The surface that this nanobody covered on ornithine carbamoyltransferase from Enterobacteriaceae was built from helices and their adjoining loops, with aromatic and aliphatic side chains lying among lysines, glutamines and glutamates. Every structure and binding outcome described here was predicted by computer, and none was measured.

Target sequence: MEIQIMDLYTLIMKAMSTTYSLGSNDCNIMALQVIDLRAGTGWEQVAKYKTIKQGIKQLKELGYISTGDIVREYSDEVTHPIDGDIWIDSENPLIMGVVFSNRLVGVNTEHNEFKLIAIPLDGKFYRVRKYNG

Starting nanobody: QLQLQESGPGLVKPSETLSLTCTVSGGSVSKGPLIWGWIRQPPGKGLEWIGHILYGRPPNYNPSLENRVTISVDTSKNQFSLKLSSVTAADTAVYYCARLNFTYPDGISFDYRGQGTLVTVSS

Predicted starting complex, target first:
């Protein structure tokens, strides 16, 4: 069986070219997709929500407070981000982005669109550990 | 292909602890974000959710049973288990182990389930 690897570029381009939507194409889903790409997991398939309240309820039923907890479980914290690293805001763990092309794929101020923005000076960066069998 | 098989005593005395084990084959209890759970069906009644667990995280239990139930995972044997303490005749049911998924909008369903095992609570 040949393993198909969706590269980071394809993941990012699809996210940015698709309508931003809670539960199908939001910053939480994008973070889970990066985890799945690197760790070989199925986190995206577990997520079945259309509202923030539904998503938080599912996280609680799995024993998590936020998607950031999942990111940290699968990642090492890093100080010098590279493409594919996940950024989490230091004050609001619902605010996340993915490092790409010396920018951050993040969410606009209205929380309804992905944008490339400058890499933030604050917050923390996480590198998902690769699956190696 | 993933298969689940329940094991444990079919007869338990009142006030004792019901103890069941689910052996998982064709997959791993500890890999991926997989949700493992226990469901029961009393005679002539609907299915009742007992609880579920994601390996490495705290379990989530049916509030009506939470004071009596423990679900745990044994990665060395690729098993997960159910203990239900202080049983009464009301706990007589067919018990199923299952792999669970969330469904829209706020539901839980299963995609794999064991054959089920009848546990009778009787003097």
């Amino acid at each position: 069986m040949e393993i198909q690897i969706m590269d980071l570029y394809t993941l990012i381009m699809k996210a940015m070219s698709t309508t931003y939507s809670l539960g199908s194409n939001d910053c939480n889903i994008m973070a889970l997709q990066v985890i799945d790409l690197r760790a070989g997991t199925g986190w995206e398939q577990v997520a079945k929500y259309k509202t923030i309240k539904q998503g938080i309820k599912q996280l609680k039923e799995l024993g998590y407070i936020s998607t950031g907890d999942i990111v940290r479980e699968y990642s090492d914290e890093v100080t010098h981000p590279i493409d594919g690293d996940i950024w989490i805001d230091s004050e609001n763990p619902l605010i996340m982005g993915v490092v790409f092309s010396n920018r951050l794929v993040g969410v606009n101020t209205e929380h309804n669109e992905f944008k490339l923005i400058a890499i933030p000076l604050d917050g923390k960066f996480y590198r998902v550990r690769k699956y190696n069998g | 292909q993933l298969q689940l098989q329940e094991s444990g005593p079919g007869l338990v005395k009142p006030s004792e602890t019901l103890s069941l084990t689910c052996t998982v084959s064709g997959g791993s209890v500890s890999k991926g974000p997989l949700i493992w759970g226990w469901i029961r069906q009393p005679p002539g009644k609907g299915l009742e959710w007992i609880g579920h667990i994601l390996y490495g995280r705290p379990p989530n239990y049916n509030p009506s049973l939470e004071n009596r139930v423990t679900i745990s995972v044994d990665t060395s044997k690729n098993q997960f288990s159910l203990k239900l303490s202080s049983v009464t005749a009301a706990d007589t049911a067919v018990y199923y182990c299952a792999r669970l998924n969330f469904t829209y909008p706020d539901g839980i369903s299963f995609d794999y389930r064991g054959q089920g095992t009848l546990v009778t609570v009787s003097s």

Residues are numbered sequentially along each chain, not by an antibody scheme. Each design made one or two swaps in the parent sequence, meaning the best nanobody up to that point.

The first design, F102S, replaced a CDR3 phenylalanine that lay against the target's Val46, Lys48, Gln58, Glu61 and Leu62. It was predicted to bind far worse. No reliable binding pose emerged, probably because a small, polar serine could not fill the ring's place.

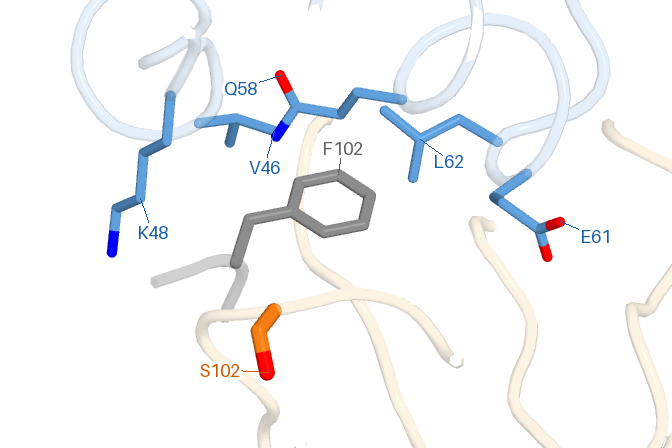
F102S beside target Val46, Lys48, Gln58, Glu61 and Leu62, with the old side chain gray, the new one orange and target residues blue. Dashes in these pictures mark polar contacts in a single prediction; only those that persist from model to model count as bonds in the text.

P105L changed a CDR3 proline that only grazed target Lys48 and Gln54. The modelled interface deteriorated sharply, and the nanobody could not be placed with confidence. Such faint contacts did not explain the loss, though a bulky hydrophobic group may have suited this part of the loop poorly.

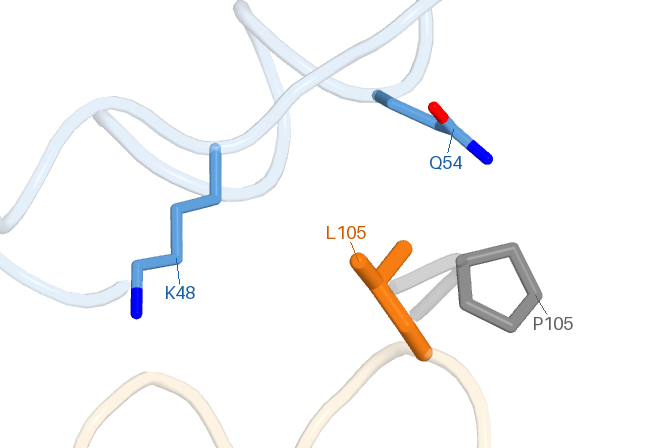
P105L with target Lys48 and Gln54.

In T103Y, tyrosine replaced a CDR3 threonine that brushed target Lys48. Predicted binding stayed about level, and the parent sequence was kept. The nanobody adopted a different pose, in which the tyrosine made only slight contact with target Glu44.

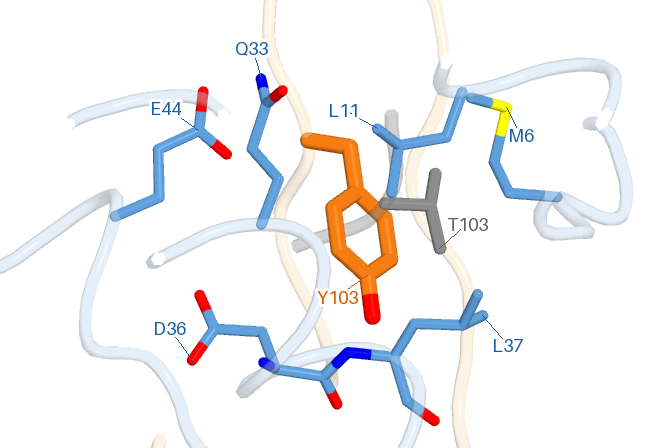
T103Y, with the old binder laid onto the new pose, near target Gln33, Asp36, Leu37 and Glu44.

The swap R57K altered a CDR2 arginine that hydrogen-bonded to the backbone of target Gly63 and rested against that residue and Tyr64. This design was predicted to bind worse. Its pose was uncertain, suggesting that positive charge alone did not reproduce what arginine offered.

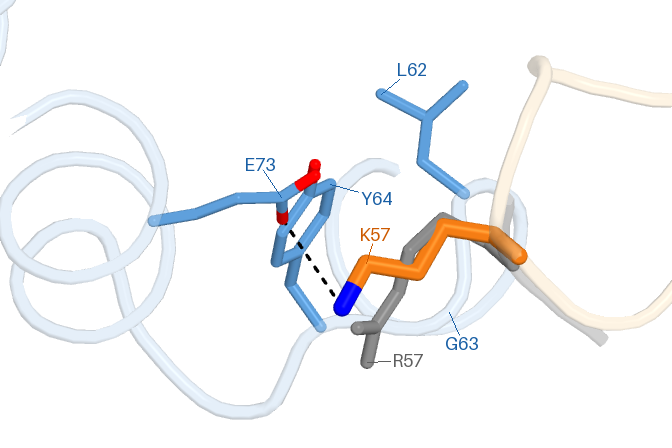
R57K with target Leu62, Gly63, Tyr64 and Glu73.

P33I and L54M came together. Pro33 in CDR1 sat on target Gly42, Trp43 and Val46, while Leu54 in CDR2 met target Trp43, Leu62 and Tyr64. The modelled interface deteriorated, leaving no dependable pose. Both replacements were hydrophobic, so shape probably mattered around Trp43, although neither swap could be blamed individually.

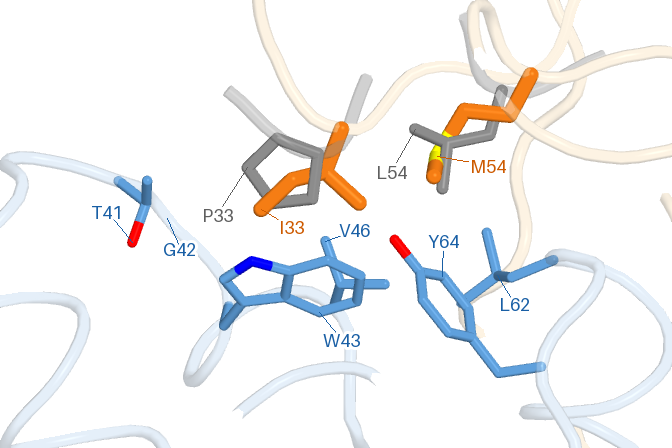
P33I and L54M with target Gly42, Trp43, Val46, Leu62 and Tyr64.

N60Y replaced a CDR2 asparagine that scarcely reached target Glu61. The design was predicted to bind far better and became the parent sequence. Tyrosine packed against Glu61, its broad ring presumably covering surface that the shorter amide had left open.

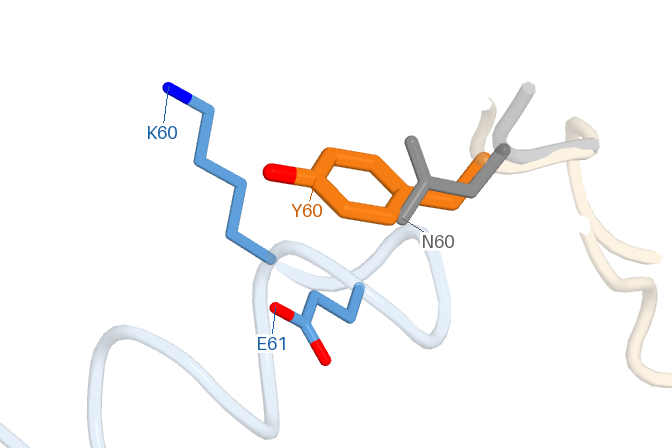
N60Y with target Lys60 and Glu61.

The next design combined Y104G and F110I in CDR3. Tyr104 lay along target Lys48, Tyr49 and Lys50, whereas Phe110 had no lasting target contact. The modelled interface deteriorated. The backbone of Gly104 hydrogen-bonded to target Gln58, and the binder's Pro105 and Asp106 gained packing on target Gln54 and a salt bridge to target Lys57, respectively. However, binder Leu54 lost target Leu62, and binder Phe102 lost target Glu61. Lost packing plausibly outweighed the gains, though Ile110, still away from the target, may have contributed.

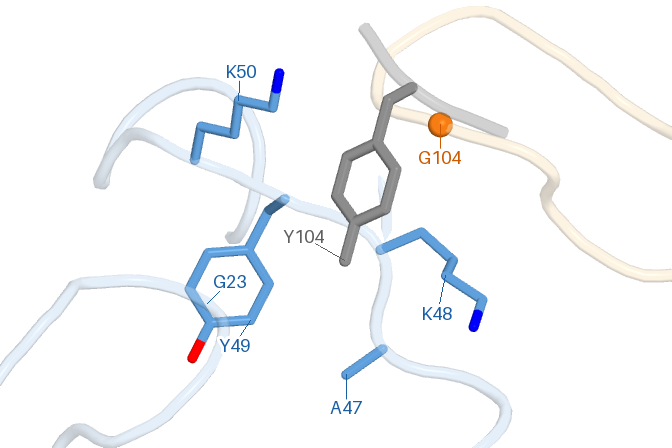
Y104G with target Lys48, Tyr49 and Lys50.

L54V and T103Q changed the leucine on target Trp43, Leu62 and Tyr64 and the threonine at the edge of target Lys48. The pair was predicted to bind much worse, with no trustworthy pose. Valine may have been too short for this hydrophobic patch, but its effect was not separated from the glutamine's.

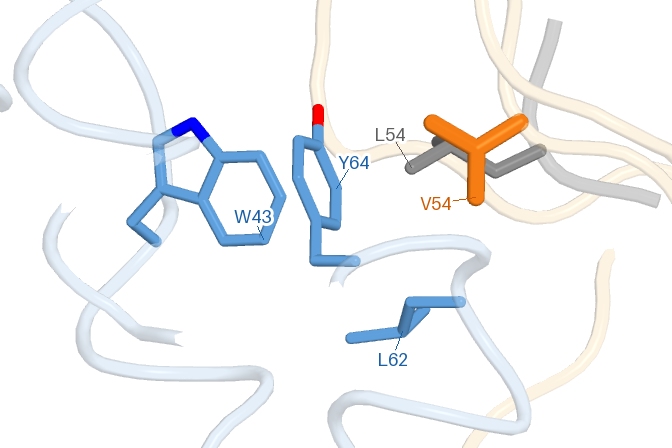
L54V with target Trp43, Leu62 and Tyr64.

P33G was then paired with R57K. The proline covered target Gly42, Trp43 and Val46, and in this parent sequence the arginine formed a salt bridge with target Glu73 besides contacting Gly63 and Tyr64. The modelled interface deteriorated greatly. Glycine only skimmed the proline's patch, while lysine kept the Gly63 and Tyr64 contacts but lacked the salt bridge. Neighbouring CDR1 residues gained contacts, yet the binder's Leu54, Phe102 and Tyr104 each lost some packing, which suggested a shift across the interface.

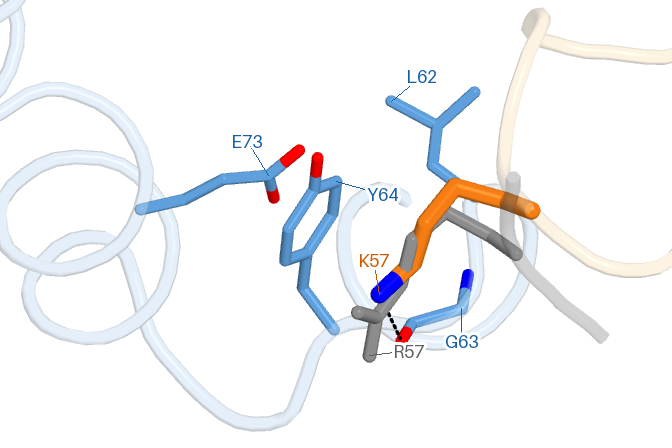
R57K with target Gly63, Tyr64 and Glu73.

L34V in CDR1 and I108Y in CDR3 replaced two residues with no consistent target contact. The modelled interface improved, and both swaps joined Tyr60 in the parent sequence. Val34 stayed clear of the target, while Tyr108 hydrogen-bonded to target Glu61. A hydroxyl suits a carboxylate, making this the likelier source of the gain, although the swaps were not tested separately.

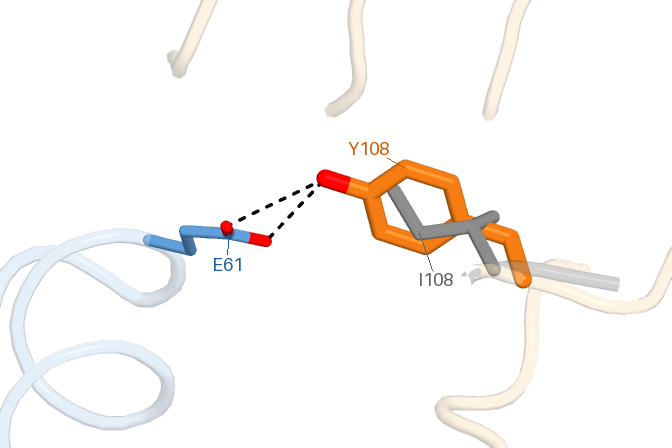
I108Y with target Glu61.

F102N and Y104L removed two CDR3 rings, the first set among target Val46, Lys48, Gln58, Glu61 and Leu62, the second now resting on target Lys50. This design was predicted to bind far worse and had no convincing pose. As with the earlier serine, a small polar residue probably could not stand in for Phe102, though the leucine may have added to the loss.

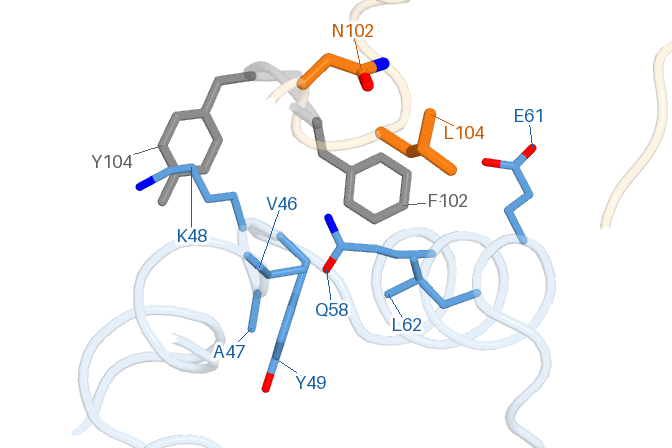
F102N and Y104L with target Val46, Lys48, Tyr49, Gln58, Glu61 and Leu62.

F102W put a larger aromatic group in place of the same phenylalanine, between target Val46 and Leu62. The modelled interface deteriorated severely. Tryptophan kept the same partners and added a hydrogen bond to target Glu61, so the contacts did not account for the result. The site may have been too snug for the larger ring system.

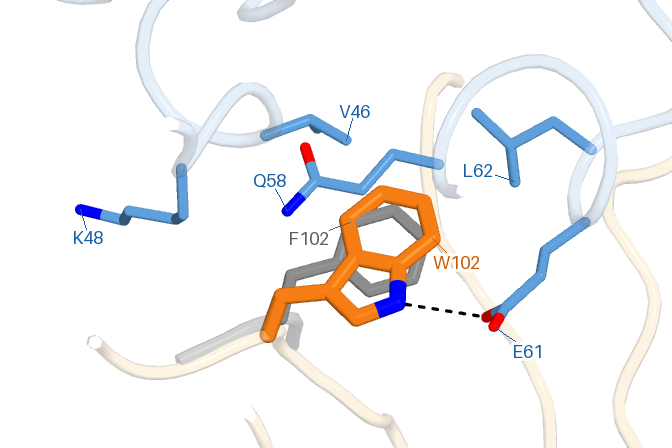
F102W with target Val46, Lys48, Gln58, Glu61 and Leu62.

G32V and Y60R changed a CDR1 glycine that grazed target Thr41 and the tyrosine lying on target Glu61. Together they were predicted to bind much worse. Val32 packed on target Trp43 and Arg60 still met Glu61, leaving the cause unclear. A flexible arginine may have replaced the flat ring poorly, or a branched valine may have strained CDR1.

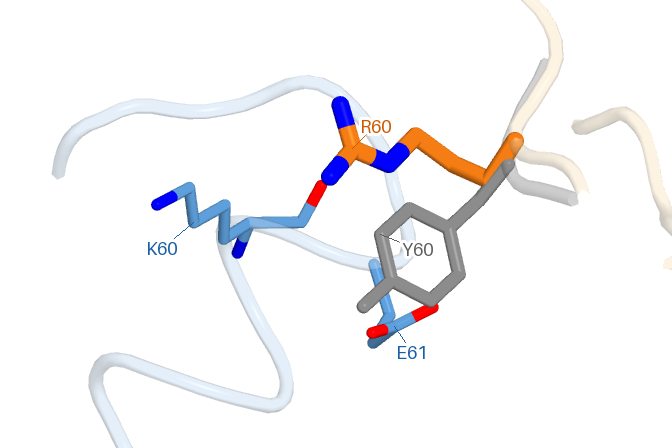
Y60R with target Lys60 and Glu61.

G32S and P105D replaced that same glycine and the CDR3 proline, which lightly touched target Gln54. The design was predicted to bind better, and both swaps were carried forward. Ser32 hydrogen-bonded to target Tyr74. Asp105 made no persistent contact itself, but the binder's Asp106 and the backbone of its Tyr104 now hydrogen-bonded to target Gln54. The gain could have come from the serine, from a resettled CDR3, or from both.

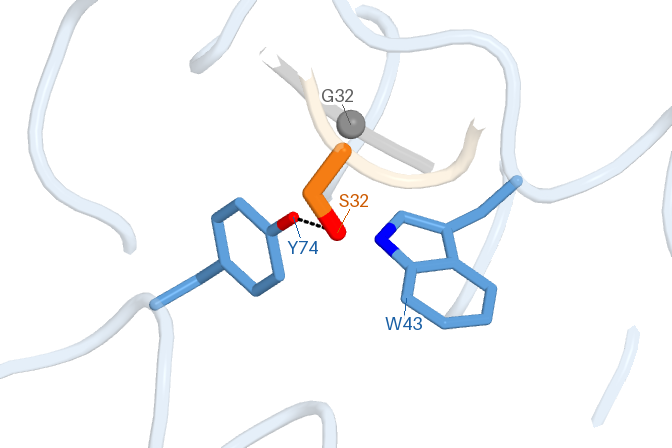
G32S with target Trp43 and Tyr74.

Y108K exchanged a tyrosine that both hydrogen-bonded to and leaned on target Glu61. The modelled interface was about as good as before, so the parent sequence stood. Lysine formed a salt bridge with the same glutamate, apparently an even trade.

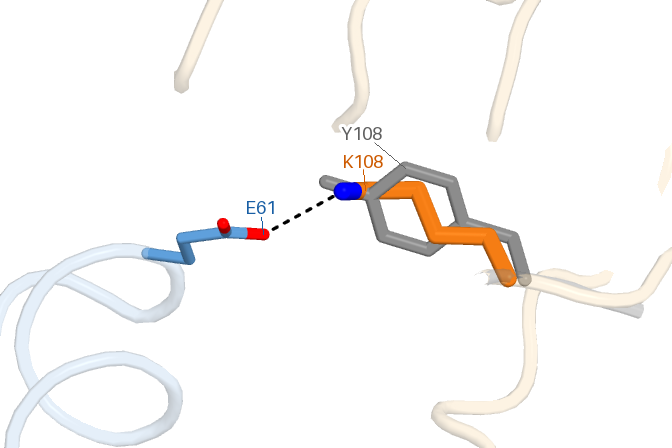
Y108K with target Glu61.

R57N shortened the residue that bonded to the backbone of target Gly63 and lay against Tyr64. Predicted binding was essentially unchanged, and arginine was retained. Asparagine hydrogen-bonded to target Tyr64 and the backbone of target Leu62, while binder His52 gained a hydrogen bond to target Glu61. These bonds seemed to compensate, implying that the position did not require a charge.

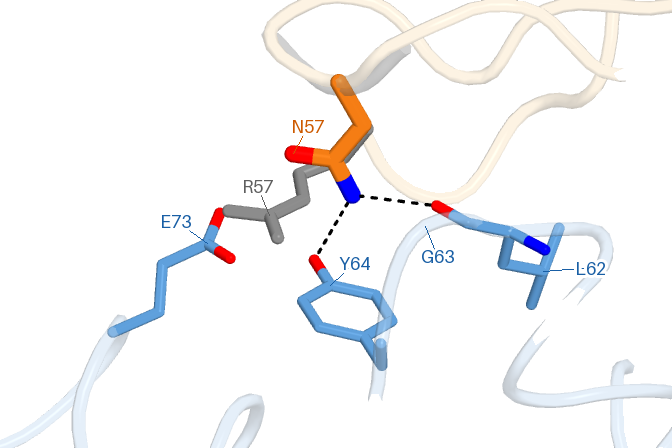
R57N with target Leu62, Gly63, Tyr64 and Glu73.

The best design overall carried G32S, L34V, N60Y, P105D and I108Y. It was predicted to bind far better than the starting nanobody, with a confidently modelled interface.

Its sequence: QLQLQESGPGLVKPSETLSLTCTVSGGSVSKSPVIWGWIRQPPGKGLEWIGHILYGRPPYYNPSLENRVTISVDTSKNQFSLKLSSVTAADTAVYYCARLNFTYDDGYSFDYRGQGTLVTVSS

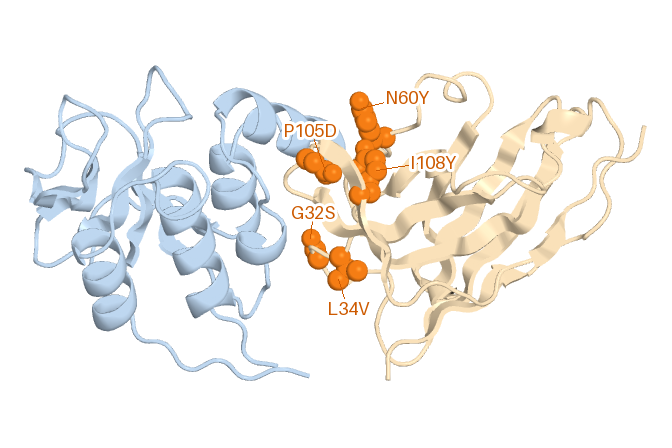
The whole final complex, with the target pale blue, the binder pale orange and the side chains that differ from the start as orange spheres.

For this target, the predictions favored a closely fitted hydrophobic core, with the binder's Pro33, Ile35, Leu54 and Phe102 covering target Trp43, Val46, Leu62 and Tyr64. The evidence was clearest for phenylalanine at 102, where both smaller polar residues and tryptophan fared far worse. Support for Pro33, Leu54 and the nearby Tyr104 ring came only from paired swaps.

Around that core, the models favored surrounding target Glu61 with the binder's His52, a tyrosine at 60, and tyrosine or lysine at 108. They accepted arginine or asparagine at binder position 57 for bonding to the target backbone, and preferred serine at 32 together with aspartate at 105. They argued against leucine at 105, lysine at 57, valine at 32 combined with arginine at 60, and giving up well-fitted packing for extra polar contacts.